# Exploring nanobody mutations against a Staphylococcus cytosolic protein

The target is a cytosolic protein from Staphylococcus, or possibly one domain of it: MYFEQGAVVRHKFKVDGFEFMREIAREDDHISILVSTVNNVYVTKTAVASLSDIETAEEIIKQDIYTFIEEQTDELDKIMAYFSKGWG

The starting binder is a nanobody, numbered sequentially along its chain: QVQLQESGGGLVQPGGSLRLSCAASGFTFSTYTMRWYRQAPGEEREFVAFITPKGRYTNYADSVKGRFTISRDNGKNTLYLQMNSLKPEDTAVYFCVARDSNGEDSWGQGTQVTVSS

A model of the two together, with the target as the first chain:
């Protein structure tokens, strides 16, 4: 499988009910991986030397995604507690 | 300024258990994602487990899933790793790792775990 220089692949995915966008871009000497929400809120970005290294970076990306989810869930829980949980 | 000190390592027979601790200071522990890594002689460092700042999420390497449990006590600024059903393959130096909001890692000095009959 060839991933040409300048190519960009975008893929939506879900983790724990949250929707994310993974953008993988082939640059001159590396591949960049950006994860954001579908509303373009930044989550994490990393770079790997080649396609074969994407899987090794996946663990760090997973950690960053779950940290982001916890922050969002914690803020929502605080809001709901303040208003006596009006919406679930 | 981030200071991490692991303890609880030692020599244990296969099938045994150990509990590692990591005492943290010099930063606001409750806001950091915490991780355990390990390194066997002549090998690269290997991810073991992580836990999010409030402890809502954890995850494990496949090789330890079901046997190891990561936890934290934010009131005591301490990270834990409960290791059960230990195997010789678990022999390694275990490192406590703190990840800040910029993605920068700070590493402890490590504690040796040796699983041998």
């Amino acid at each position: 499988m060839y991933f040409e220089q300048g190519a960009v692949v975008r893929h939506k995915f879900k983790v724990d009910g949250f929707e994310f966008m993974r953008e993988i871009a082939r640059e001159d000497d590396h591949i960049s991986i950006l994860v954001s929400t579908v509303n373009n809120v930044y989550v994490t970005k990393t770079a790997v030397a080649s396609l074969s290294d994407i899987e090794t970076a996946e663990e760090i990306i997973k950690q960053d995604i779950y940290t982001f989810i916890e922050e969002q869930t914690d803020e929502l829980d605080k809001i709901m507690a303040y208003f006596s949980k009006g919406w679930g | 300024q981030v200071q991490l000190q692991e303890s609880g390592g030692g020599l244990v027979q296969p099938g045994g258990s150990l509990r590692l601790s990591c005492a943290a200071s010099g930063f606001t522990f409750s806001t950091y994602t915490m991780r355990w890594y390990r390194q066997a002689p002549g090998e690269e460092r290997e991810f073991v487990a992580f836990i999010t700042p409030k402890g809502r999420y954890t995850n494990y390497a496949d090789s330890v899933k079901g046997r190891f449990t990561i936890s934290r006590d934010n009131g005591k600024n301490t990270l834990y790793l409960q290791m059960n059903s230990l195997k010789p393959e678990d022999t390694a130096v275990y490192f406590c790792v703190a990840r800040d909001s910029n993605g920068e890692d700070s590493w402890g000095q490590g504690t040796q775990v040796t699983v041998s009959s």

Every structure and binding outcome here is a computational prediction, not an experimental measurement.

## F50Y and R99Y

Does binding survive F50Y and R99Y intact?

Prediction: No, it weakens relative to the template, the best design so far, which here is the starting nanobody.

The binder's Phe50, in CDR2, rests against target Gln63 and Tyr66, while its Arg99, in CDR3, forms a salt bridge with target Asp64. The mutations add a hydroxyl to the first and remove the charge of the second. The variant has no reliable pose, and either change could be responsible.

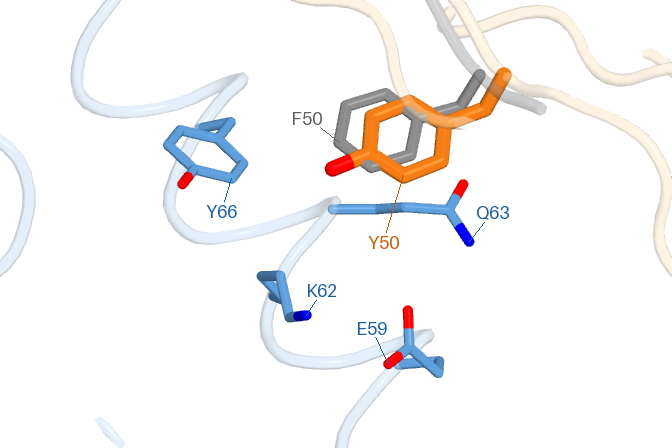
F50Y near target Glu59, Lys62, Gln63 and Tyr66, with the old side chain gray, the new one orange and target residues blue. Here and below, any dashes link polar atoms that lie close in one sampled model; the discussion ignores those that don't recur across predictions.

## R99F

True or false: R99F strengthens binding to the target.

Prediction: False; binding gets much weaker.

Phenylalanine cannot replace the salt bridge from binder Arg99 to target Asp64, and no convincing pose emerges. This lone mutation shows that Arg99 matters, probably because its positive charge complements the aspartate.

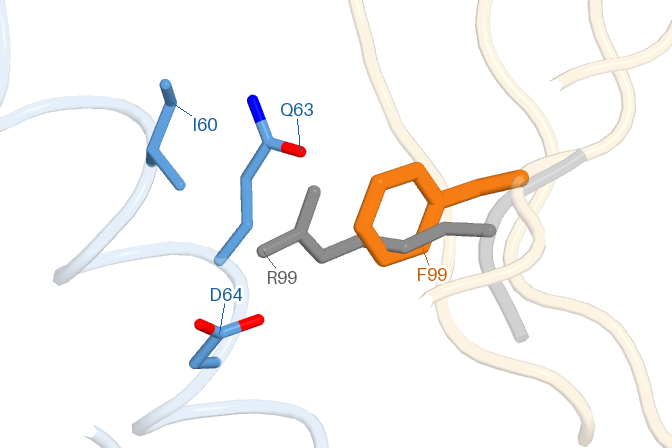
R99F beside target Ile60, Gln63 and Asp64.

## R35N and G55S

Should I expect R35N and G55S to leave binding intact, or change it?

Prediction: Change it, for the better.

In CDR1, the binder's shorter Asn35 keeps the hydrogen bond that Arg35 makes to target Gln63, but gives up the packing. In CDR2, Ser55 preserves the backbone hydrogen bond from Gly55 to target Glu70. Elsewhere, binder Thr33 now packs against target Gln63, and binder Arg99 against target Ile60.

A smaller residue at 35 may let its neighbors settle closer, though neither mutation can be credited alone. Both enter the template.

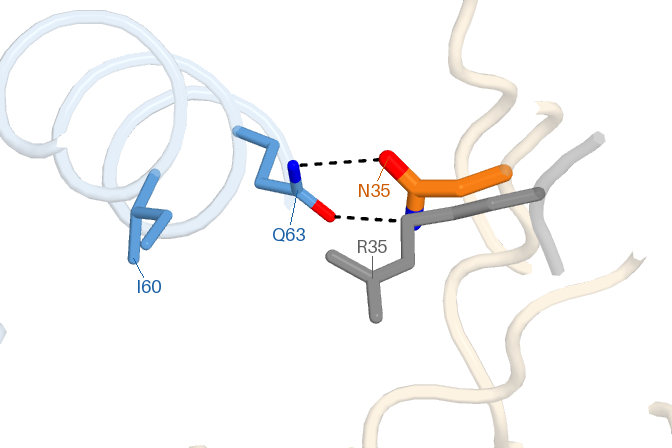
R35N beside target Ile60 and Gln63.

## T52W and R99Y

Is the variant with T52W and R99Y an improvement over the template?

Prediction: No, it is a large step backward.

The binder's Thr52, in CDR2, touches target Tyr66 and hydrogen-bonds to Glu70. Tryptophan may be too bulky here, but the variant also removes the charge that binder Arg99 offers target Asp64, which could suffice to explain the loss. Its placement on the target is uncertain.

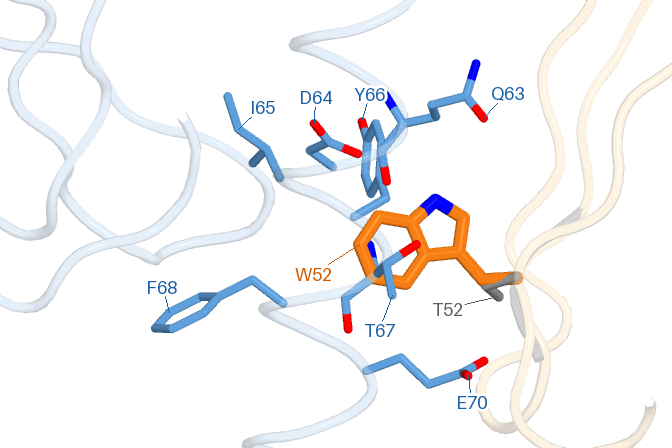
T52W laid onto the template's pose, near target Tyr66, Thr67 and Glu70.

## T52I and Y57F

Does binding survive T52I and Y57F intact?

Prediction: No, it weakens sharply.

Both CDR2 mutations remove a hydroxyl. In the template, binder Thr52 hydrogen-bonds to target Glu70, and binder Tyr57 to the target's loop residue Asp16, while also lying against Tyr66, Ile69 and Glu70. The variant finds no dependable pose, suggesting that at least one hydroxyl matters to these acidic partners.

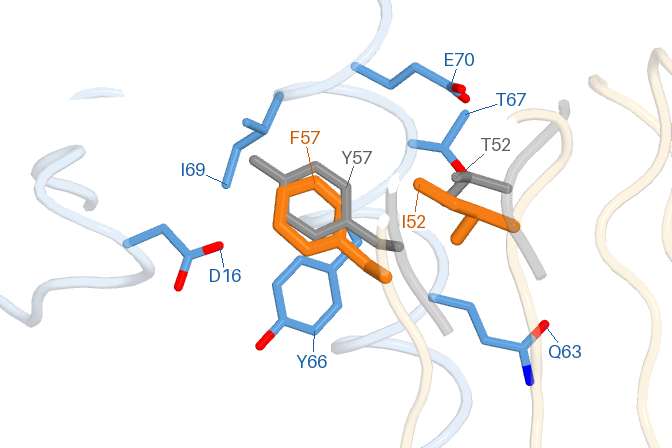
T52I and Y57F among target Asp16, Tyr66, Ile69 and Glu70.

## K54A and R99Y

True or false: K54A with R99Y strengthens binding.

Prediction: False; binding gets far weaker.

The binder's Lys54, in CDR2, meets target Glu70 through packing and a backbone hydrogen bond, and forms a salt bridge with Asp74. Alanine cannot make that bridge, and no clear pose is found. With binder Arg99 also gone, the lysine's own importance stays unresolved.

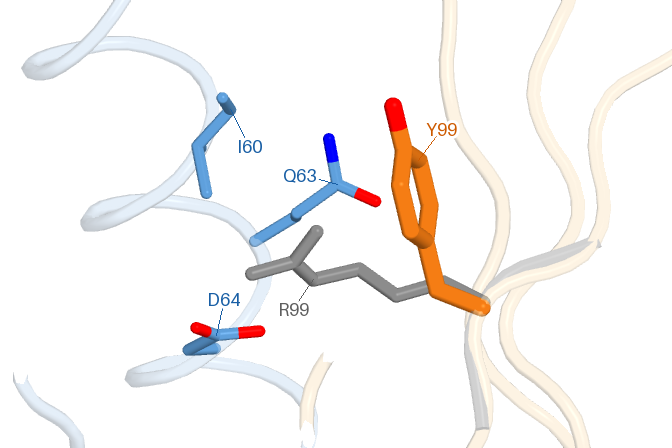
R99Y laid onto the template's pose, beside target Ile60, Gln63 and Asp64.

## F50N and R56N

Should I expect F50N and R56N to leave binding intact, or change it?

Prediction: Change it, much for the worse.

In this template, binder Phe50 covers target Lys62, Gln63 and Tyr66. Binder Arg56, also in CDR2, lies along target Glu70 and Thr73 and pairs with Asp77. Asparagine supplies neither a broad ring nor a long, charged side chain, so either loss might explain why the variant lacks a credible pose.

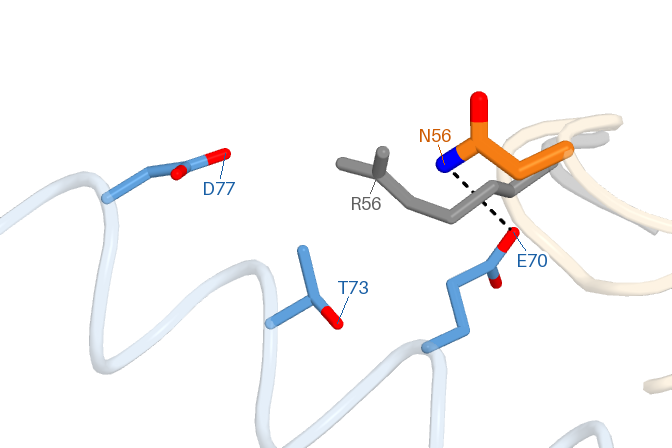
R56N beside target Glu70, Thr73 and Asp77.

## S55T and Y57L

Is the variant with S55T and Y57L an improvement over the template?

Prediction: No, it falls far behind.

Binder Ser55 contacts target Glu70 through its backbone, which branched threonine might strain. Leucine at 57 lacks both the hydroxyl that reaches target Asp16 and the ring that lies against Tyr66 and Ile69. Without a trustworthy pose or separate tests, these explanations remain tentative.

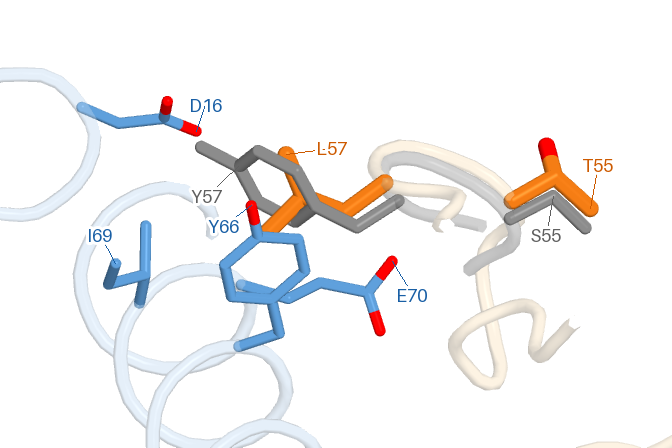
S55T and Y57L near target Asp16, Tyr66, Ile69 and Glu70.

## K54N and R99Q

Does binding survive K54N and R99Q intact?

Prediction: No, it weakens greatly.

Neutral amides can form hydrogen bonds, but cannot reproduce the salt bridges from binder Lys54 and Arg99 to target Asp74 and Asp64. The variant has no well-defined pose, hinting that polarity cannot replace charge at one or both sites.

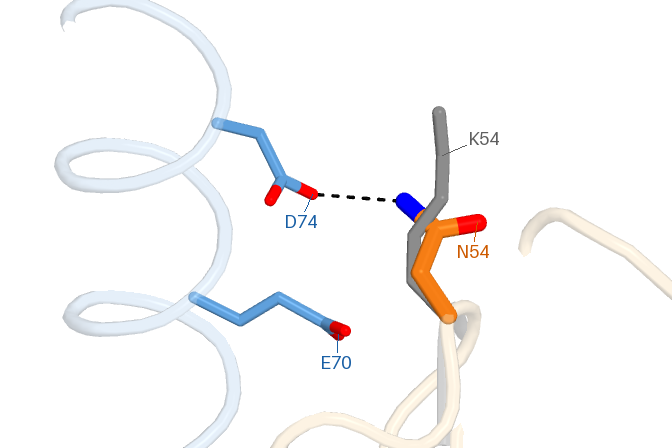
K54N beside target Glu70 and Asp74.

## N35E

True or false: N35E strengthens binding to the target.

Prediction: False; binding gets weaker.

Like Asn35, the binder's Glu35 hydrogen-bonds to target Gln63, and it adds packing there. However, binder Thr33 stops packing against target Gln63, and binder Arg99 against target Ile60. These contacts are also absent with Arg35, so a longer side chain of either charge may hold its neighbors away.

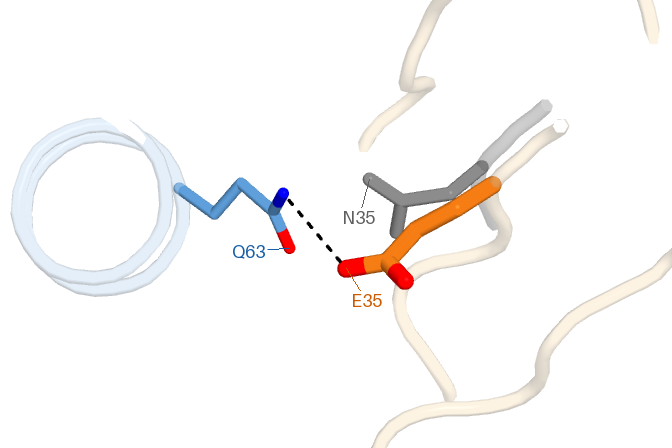
N35E beside target Gln63.

## N35Y and R99S

Should I expect N35Y and R99S to leave binding intact, or change it?

Prediction: Change it, greatly for the worse.

A large ring replaces binder Asn35, the hydrogen-bond partner of target Gln63. Serine is too short to mimic the packing of binder Arg99 and has no charge for target Asp64. No reliable pose results, and any crowding at 35 cannot be separated from the missing arginine.

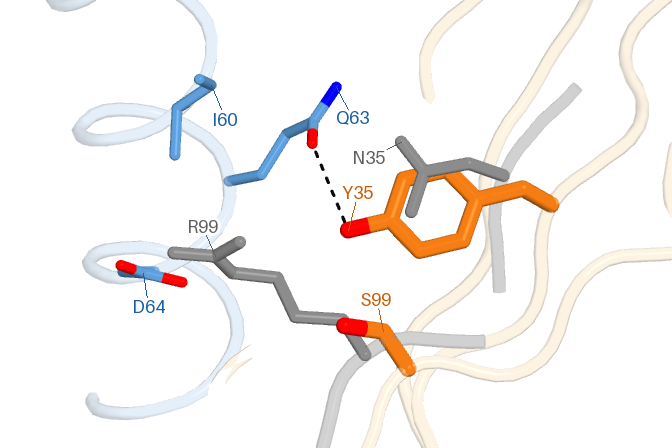
N35Y and R99S near target Ile60, Gln63 and Asp64.

## T33D and D105M

Is the variant with T33D and D105M an improvement over the template?

Prediction: Yes, it is an improvement.

In CDR1, binder Asp33 keeps the threonine's hydrogen bond to target Thr67, but loses its packing on Gln63 and brings a negative charge close to Asp64. In CDR3, binder Asp105 has no stable target contact, whereas Met105 just grazes target Ile60. Binder Phe50 also loses touch with target Lys62.

These contacts do not readily explain the gain, and neither mutation is isolated. Both join the template.

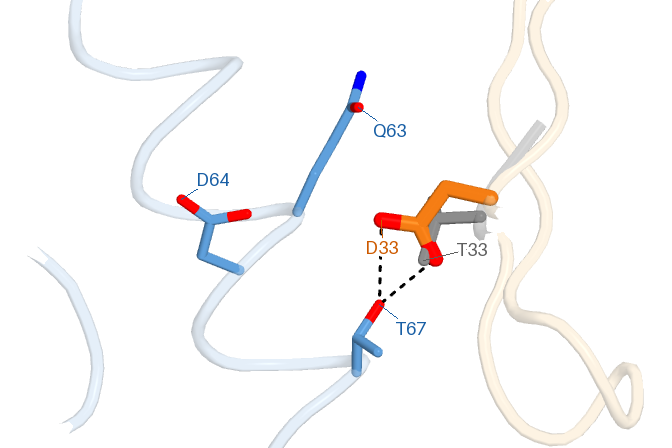
T33D beside target Gln63, Asp64 and Thr67.

## F50L

Does binding survive F50L intact?

Prediction: No, it weakens severely.

Leucine is hydrophobic, but lacks the flat face that binder Phe50 presents to target Gln63 and Tyr66. This mutation alone leaves the complex without a convincing pose, so the ring's size and shape probably matter.

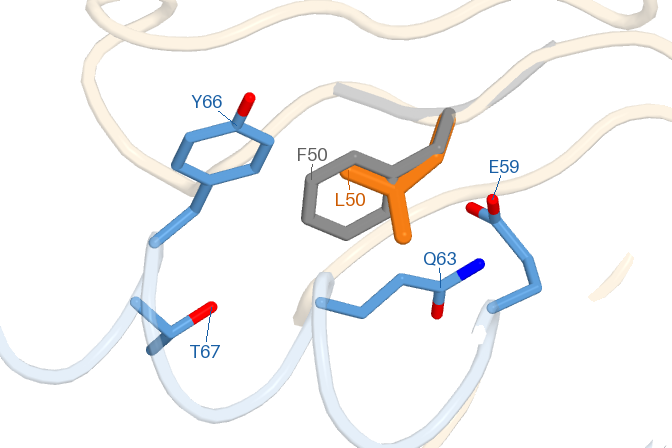
F50L laid onto the template's pose, near target Glu59, Gln63, Tyr66 and Thr67.

## F50M and R99A

True or false: F50M with R99A strengthens binding.

Prediction: False; binding gets much weaker.

Flexible methionine replaces the binder's ring against target Gln63 and Tyr66, while alanine removes the side chain that reaches target Ile60 and Asp64. The pose is uncertain. Both positions have already proved sensitive to single mutations, so both may contribute.

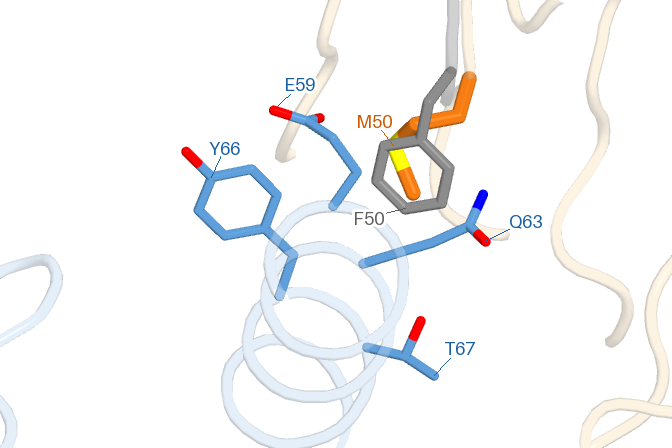
F50M near target Glu59, Gln63, Tyr66 and Thr67.

## R56H and Y57F

Should I expect R56H and Y57F to leave binding intact, or change it?

Prediction: Change it, far for the worse.

The nanobody adopts a different pose. Its His56 touches target Ile60 instead of Glu70, Thr73 and Asp77. Its Phe57 leaves the target patch around Asp16 and Tyr66 for His30, Ala47, Val48 and Ala49. Losing the arginine's charge and the tyrosine's hydroxyl plausibly releases CDR2 from its acidic partners.

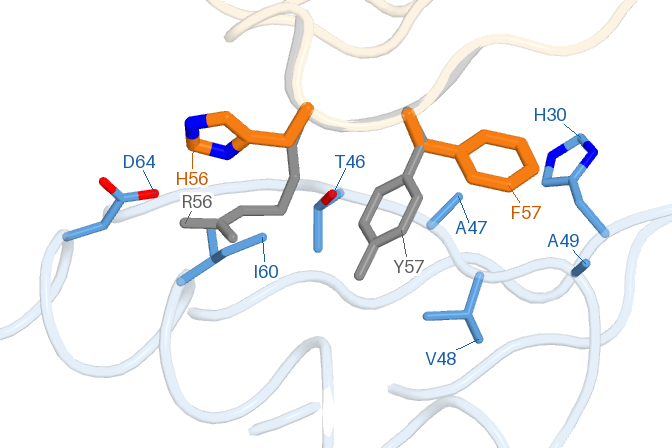
R56H and Y57F near target His30, Ala47, Val48, Ala49 and Ile60, with the template laid onto the variant's pose.

## D33K

Is the D33K variant an improvement over the template?

Prediction: Yes, it improves on it.

Binder Asp33 hydrogen-bonds to target Thr67 but sits near the like-charged Asp64. Lys33 gives up that hydrogen bond, forms a salt bridge with Asp64 and packs against Gln63 and Thr67. Binder Arg99 also gains a hydrogen bond to target Gln63.

Turning repulsion into attraction probably helps, although the earlier gain with Asp33 shows that a positive charge is not obligatory. The template takes on D33K.

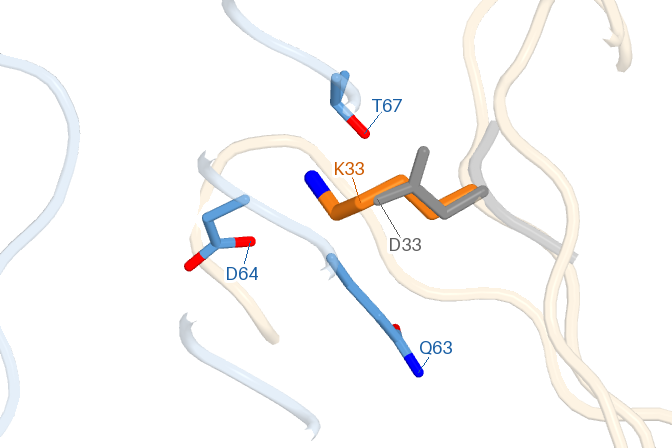
D33K beside target Gln63, Asp64 and Thr67.

## What this target wants from a binder

The best design carries T33K, R35N, G55S and D105M: QVQLQESGGGLVQPGGSLRLSCAASGFTFSTYKMNWYRQAPGEEREFVAFITPKSRYTNYADSVKGRFTISRDNGKNTLYLQMNSLKPEDTAVYFCVARDSNGEMSWGQGTQVTVSS

It is predicted to bind far better than the starting nanobody, with moderate confidence in the modelled interface.

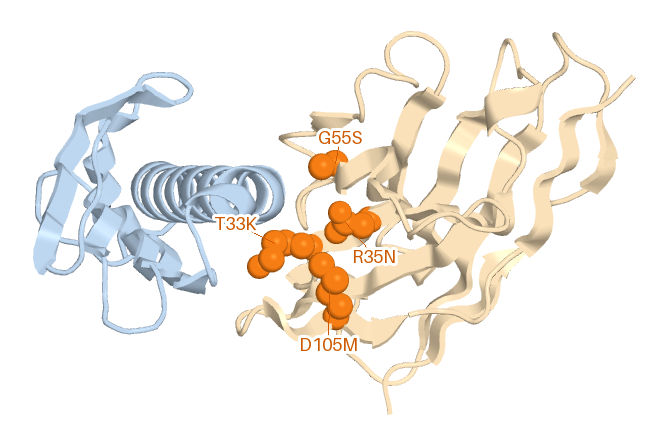
The final complex, with the target pale blue, the binder pale orange and side chains that differ from the start as orange spheres.

The site is largely helical and rich in acidic residues. The predictions favor positive side chains at binder positions 33 and 99, both facing target Asp64. They also favor phenylalanine at binder position 50, against target Gln63 and Tyr66, and compact, neutral asparagine at 35, hydrogen-bonded to Gln63. Each of these positions has support from a single mutation.

Paired mutations give less direct support for keeping the binder's CDR2 stretch from Thr52 to Tyr57. It holds target Glu70 through the Thr52 hydroxyl and the backbone of residues 54 to 56, while Arg56 pairs with target Asp77 and the Tyr57 hydroxyl reaches target Asp16. Binder Phe47 and Asn59 contact target Glu59, and binder Pro53 touches target Thr67, but these positions are untested. The individual value of the binder's Ser55 and Met105 is unknown.

The predictions argue against replacing the binder's Arg99 with a neutral residue, removing the ring at 50, placing a long, charged side chain at 35, or stripping CDR2 of the hydroxyls and positive charges that meet the target's acidic surface.